Researcher: How does a small helical binder cover a stretch of exposed leucines and isoleucines while accommodating the charged side chains scattered among them? That is the problem posed by this helical site on a DUF1878 domain-containing protein from Paenibacillus.

Target sequence: MEDLQNKVDRLEFYIGLLRNIAQSPDEFALLDWVIANHLDEHTYEQLMSILKEANQYLISRKETGDGEVMSVHDLSVQLLEVLERNNIPHPERQTKHVIRSAARLPGFLLFDYYVEQL

Starting design, a 69-residue minibinder: QSVPDILERLRSRASKAALKGDAEAYRRAIDEGRRGIEELADKLPPHVREFLRGVFDEYDEVARQLAAN

Modeller: Every structure and outcome here is computed, with no experimental measurement behind it. The starting binder lays helices 1 and 3 across the target's Leu11, Ile15 and Leu18, with the target's Arg10, Glu12, Arg19 and Asp32 nearby. Each mutant is made from the best design so far, the incumbent, and compared with it.

Researcher: Give me a call on V3L+R11E: keep, cut or indifferent?

Modeller: Cut; predicted binding worsens greatly. In helix 1, binder Val3 touches target Ala22, and binder Arg11 lies against target Glu12 and Ile15. The mutant cannot be placed reliably on the target. Glutamate might be repelled by Glu12, but the bulkier leucine could also be responsible.

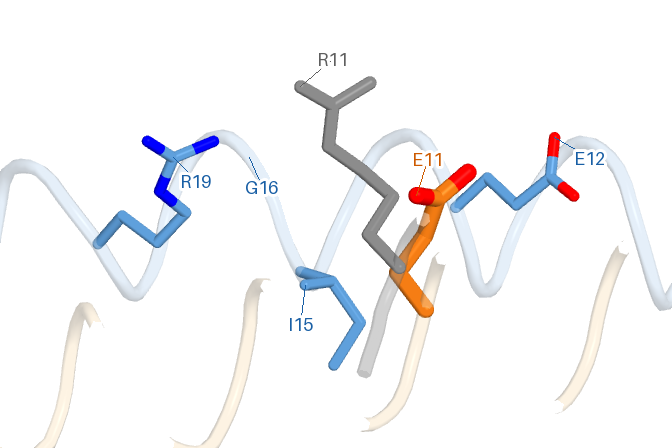
R11E near target Glu12, Ile15, Gly16 and Arg19, with the old side chain gray, the new one orange and target residues blue. Each close-up shows one of several predicted models, with close polar atoms joined by dashes; the text goes by what most predictions agree on, which may be fewer bonds.

Researcher: Does E8Q+V55I+Y59L undermine what the incumbent already does well?

Modeller: No, it builds on it, with better predicted binding. Binder Gln8 stays against target Arg19 but gives up glutamate's salt bridge. In helix 3, Ile55 reaches target Tyr14 and Leu18 as well as Ile15, while Leu59 keeps target Leu11 and lets go of Ile15. Binder Ser15 also gains a hydrogen bond to target Glu12. No single change can claim the gain, and all three carry forward.

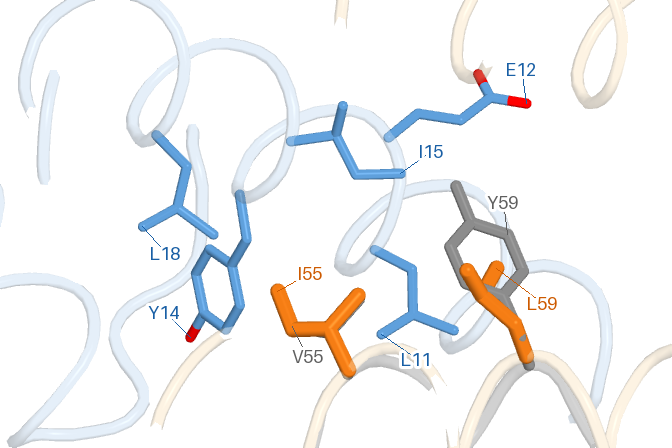
V55I and Y59L with target Leu11, Glu12, Tyr14, Ile15 and Leu18.

Researcher: Tag P4V+F51R as better, worse or a tie.

Modeller: Better, by prediction, and it becomes the incumbent. Binder position 4 keeps target Gln23 and trades Ala22 for Arg19. In helix 3, Arg51 retains phenylalanine's contacts with target Leu18, Ile35 and Ala36 and forms a salt bridge to Asp32. A hydrocarbon stem with a charged tip plausibly suits this mixed patch, though Val4 may contribute too.

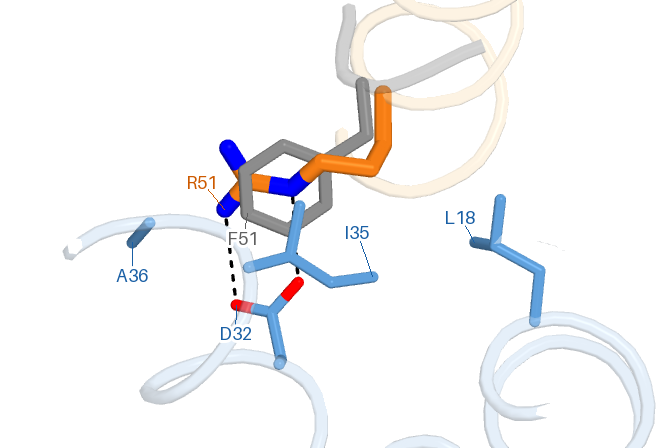
F51R among target Leu18, Asp32, Ile35 and Ala36.

Researcher: Would L7F+A18L+V48N give a stronger or weaker binder?

Modeller: Much weaker, in the model. Binder Leu7 spans target Ile15, Leu18 and Arg19, whereas phenylalanine keeps only Ile15. The binder's new Leu18 reaches target Gln5 and Val8, and its Asn48 leaves target Ala22 for Leu18 and a hydrogen bond to Asp32. The whole binder shifts, so the new contacts may simply reflect a poorer seating.

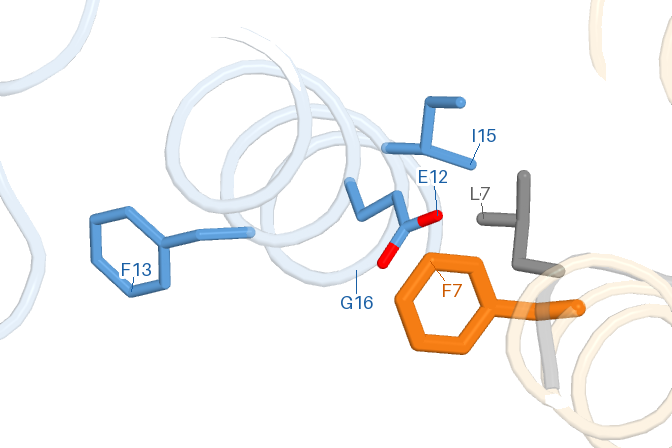
L7F near target Glu12, Phe13, Ile15 and Gly16, with the old binder superimposed on the new pose.

Researcher: Might V48I+R51L+N69F bind more poorly?

Modeller: Yes, far poorer binding is expected. Binder position 48 moves from target Ala22 to Ile21, and the terminal Phe69 settles against target Leu4. Binder Leu51 keeps target Leu18 and Ile35 but loses Ala36 and cannot pair with Asp32's charge. That missing salt bridge is one suspect among three changes.

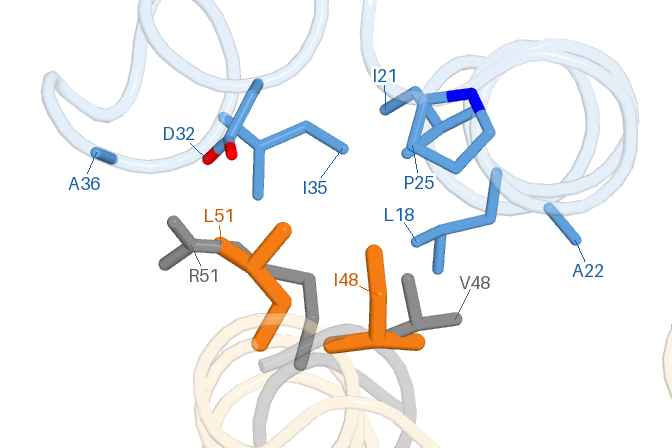
R51L and V48I with target Leu18, Ile21, Ala22, Pro25, Asp32, Ile35 and Ala36.

Researcher: How would you describe the impact of V4I+R11L+L44F?

Modeller: Strongly negative for predicted binding. Binder Ile4 loses target Gln23, Leu11 on the binder exchanges target Ile15 and Gly16 for Glu12, and the loop's Phe44 finds no lasting partner. The pose shifts, pulling binder Leu7 off target Ile15, Leu18 and Arg19. Losing that central packing probably matters, whichever change causes it.

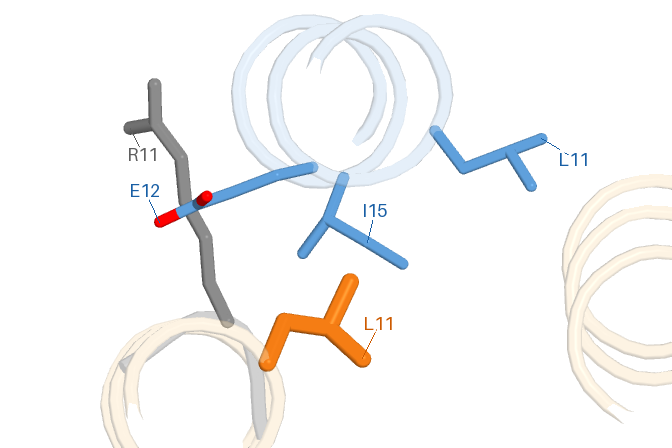
R11L near target Leu11, Glu12 and Ile15, with the old binder superimposed on the new pose.

Researcher: Keep, cut or indifferent on L66R+N69D?

Modeller: Cut; computed binding falls sharply. Both positions, at the binder's C-terminal end, only graze target Leu4 before and after, and Arg66 also brushes target Gln5 and Val8. Farther in, binder Leu59 loses target Ile15. Charges may be unwelcome beside this nonpolar patch, but such light contacts hardly explain so large a drop.

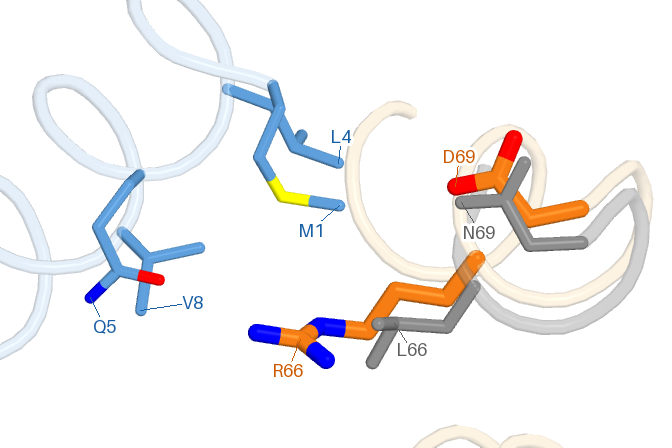
L66R and N69D beside target Met1, Leu4, Gln5 and Val8.

Researcher: Does L7F+L66E undermine the incumbent?

Modeller: Yes, severely, according to the prediction. Binder Glu66 sits closer against target Leu4, placing a charge by a nonpolar group. Binder Phe7 again loses target Leu18 and Arg19, touching Glu12 and Ile15 instead. Two mutants now suggest that the ring fits this spot less well than leucine, although neither isolates it.

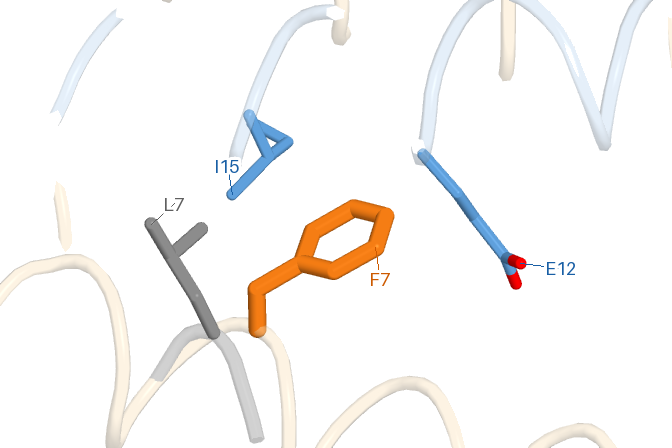
L7F near target Glu12 and Ile15, with the old binder superimposed on the new pose.

Researcher: Is I55V better, worse or a tie?

Modeller: Better in predicted binding, so the incumbent returns to its original valine. Binder Val55 touches target Tyr14 and Leu18, just as isoleucine does by this stage. Meanwhile binder Val48 gains target Ile21 and binder Leu52 regains target Leu18. Removing one carbon may let helix 3 settle more snugly. A change that arrives in a successful group need not be worth keeping.

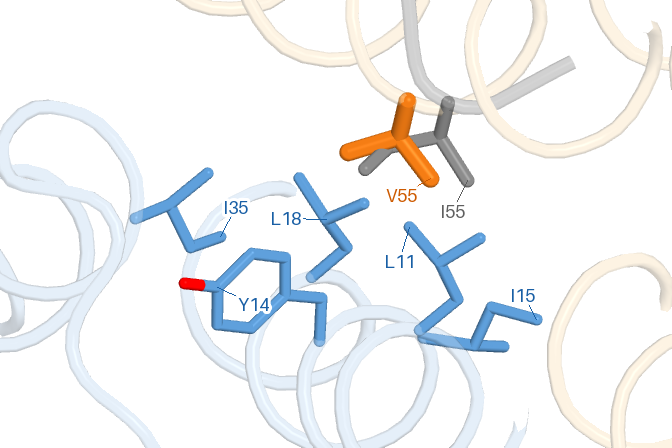
I55V among target Leu11, Tyr14, Ile15, Leu18 and Ile35.

Researcher: Stronger or weaker with R51M?

Modeller: Weaker, as modelled. Binder Met51 still lies against target Leu18 and Ile35, but loses Ala36 and touches Asp32 without a salt bridge. Methionine is long and flexible like arginine, so this lone change suggests that the charged tip matters.

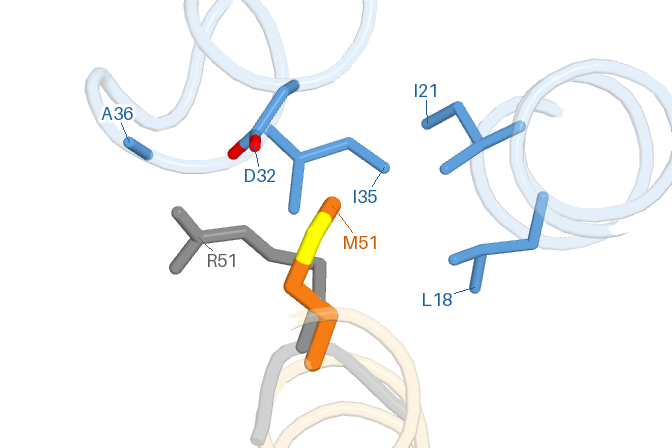
R51M with target Leu18, Ile21, Asp32, Ile35 and Ala36.

Researcher: Might E58I bind more poorly?

Modeller: Yes, much poorer binding is expected. Binder Glu58, in helix 3, forms a salt bridge with target Arg10 while resting against target Leu11. With isoleucine, no dependable binding arrangement emerges. The charge pair probably helps fix the helix in place, which a nonpolar side chain cannot do in the same way.

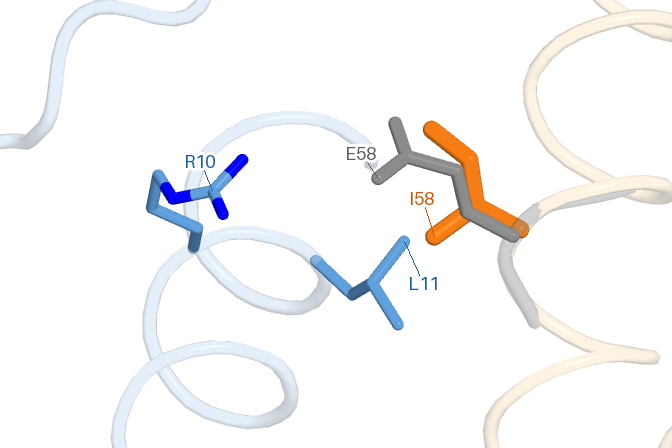
E58I beside target Arg10 and Leu11.

Researcher: What is the impact of L44F+L59Y?

Modeller: Very negative, the prediction says. Binder Phe44 makes fuller contact with target Ala22 than leucine does, and binder Tyr59 keeps target Leu11 and Ile15. Binder Val4 loses target Arg19, but the contacts offer little explanation. Added bulk at either position could be at fault.

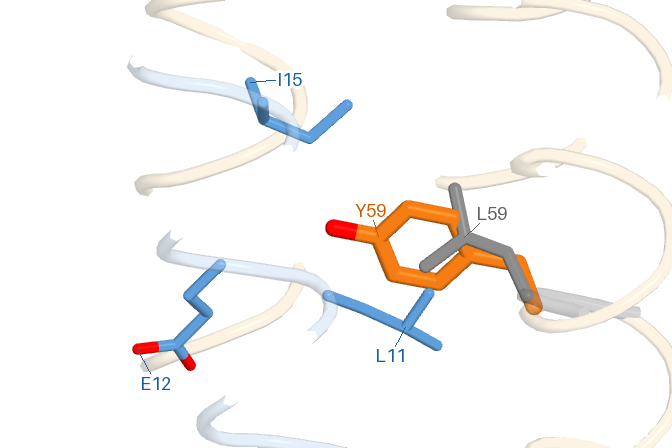
L59Y near target Leu11, Glu12 and Ile15.

Researcher: Your call on R11Y+L59M?

Modeller: Indifferent; predicted binding is about flat, and the incumbent stays. Binder Tyr11 touches target Glu12 but gives up arginine's hydrogen bond to that residue's backbone and its contacts with Ile15 and Gly16. Binder Met59 keeps target Ile15 and loses Leu11. Compensation may come from removing a positive charge near target Arg19, and from new hydrogen bonds joining binder Gln8 to Arg19 and binder Ser15 to Glu12.

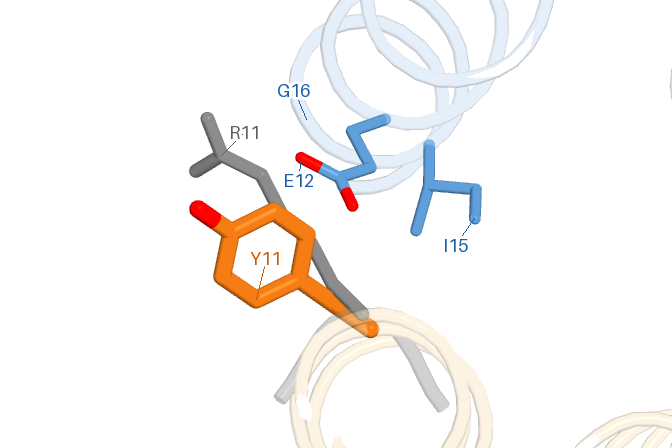
R11Y with target Glu12, Ile15 and Gly16.

Researcher: Does Y26A undermine the incumbent?

Modeller: Yes, predicted binding declines. This position in the binder's helix 2 has no persistent target contact with either side chain. Yet binder Val48, Leu59 and Leu66 lose target Ile21, Ile15 and Leu4, respectively, while contacts appear at target Lys7 and Val8. The tyrosine may support the fold that presents the binding helices.

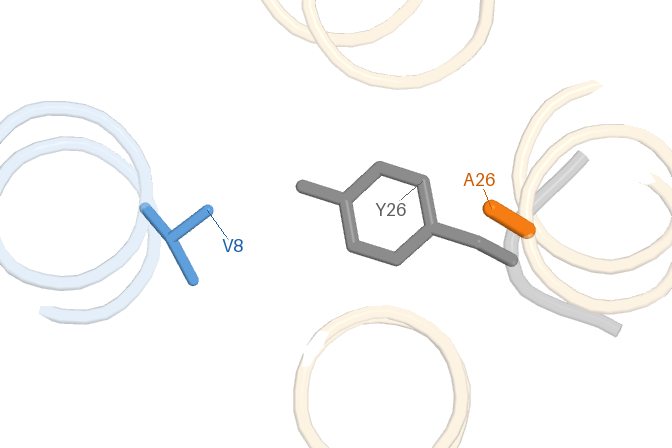
Y26A, with target Val8 also drawn.

Researcher: How do you tag R51Q?

Modeller: Worse, by prediction. Binder Gln51 hydrogen-bonds to both the side chain and backbone of target Asp32 and keeps Ile35, but loses Leu18 and Ala36. Neutral hydrogen bonds apparently do not replace arginine's combination of charge and reach.

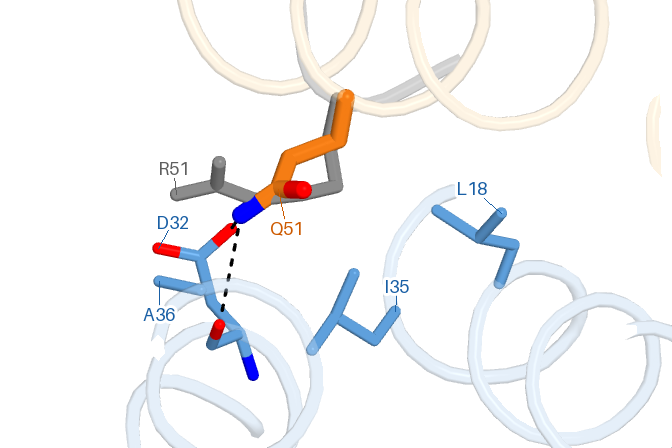
R51Q among target Leu18, Asp32, Ile35 and Ala36.

Researcher: Would L44R+P45K make it stronger or weaker?

Modeller: Neither; predicted binding is comparable, so the incumbent stands. In the binder's loop, Arg44 loses leucine's faint contact with target Ala22. Lys45 keeps proline's contact with target Pro25 and adds a salt bridge to Asp26. That pair may be too exposed to water to add much, or be offset by binder Val48 losing target Ile21.

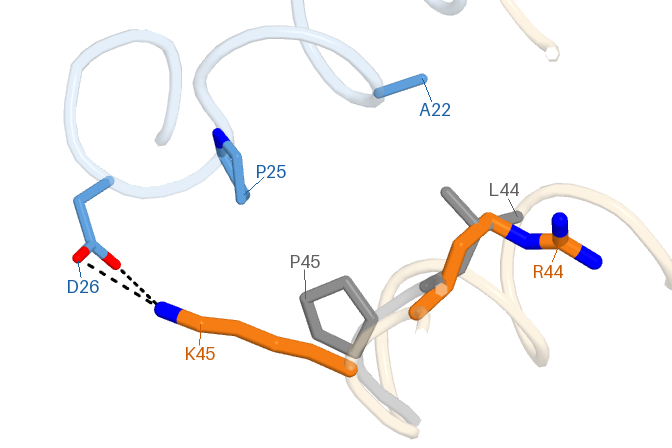
P45K and L44R near target Ala22, Pro25 and Asp26.

Researcher: Might Q8N+P45F bind more poorly?

Modeller: No; binding is expected to be similar, and neither change is kept. Binder Asn8 hydrogen-bonds to target Arg19, where glutamine simply rests against it. Binder Phe45 maintains the contact with target Pro25, while Val48 again loses target Ile21. Both positions seem fairly tolerant.

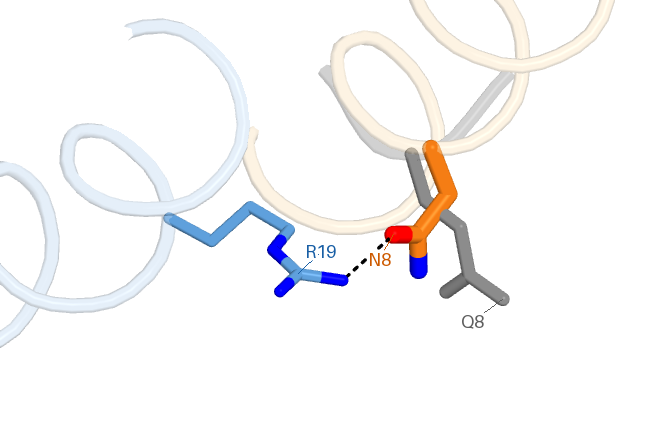
Q8N beside target Arg19.

Researcher: Which design is best overall?

Modeller: The incumbent after I55V, which differs from the start by P4V+E8Q+F51R+Y59L. Its predicted binding is far better than the start's, and its interface is modelled with confidence.

Final sequence: QSVVDILQRLRSRASKAALKGDAEAYRRAIDEGRRGIEELADKLPPHVRERLRGVFDELDEVARQLAAN

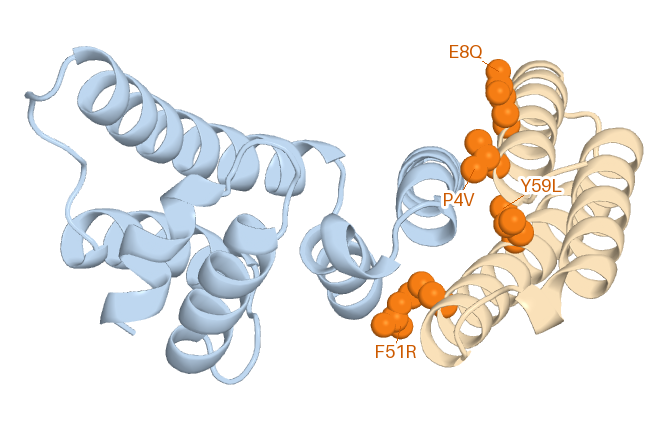
The final complex, with the target pale blue, the binder pale orange and side chains that differ from the start as orange spheres.

Researcher: What does this target want from a binder?

Modeller: The predictions favor moderately sized aliphatic side chains over the target's Leu11, Tyr14, Ile15 and Leu18, supplied by the binder's Leu7, Leu52, Val55 and Leu59. At binder position 55, valine beats isoleucine. The binder's Val4, Val48, Val62 and Leu66 extend this packing toward both ends of the site.

They also favor two charged side chains that pack as well as pair: binder Arg51 with target Asp32, and binder Glu58 with target Arg10. Single changes support both, and also argue for keeping binder Tyr26 away from the interface intact.

Avoid neutral replacements for either charged anchor. On weaker evidence, because they come with other changes, avoid phenylalanine at binder positions 7 and 44, glutamate or leucine at 11, tyrosine at 59 and a charge at 66. Binder positions 8 and 45 allow more freedom, but the extra polar contacts seen there bring no predicted gain.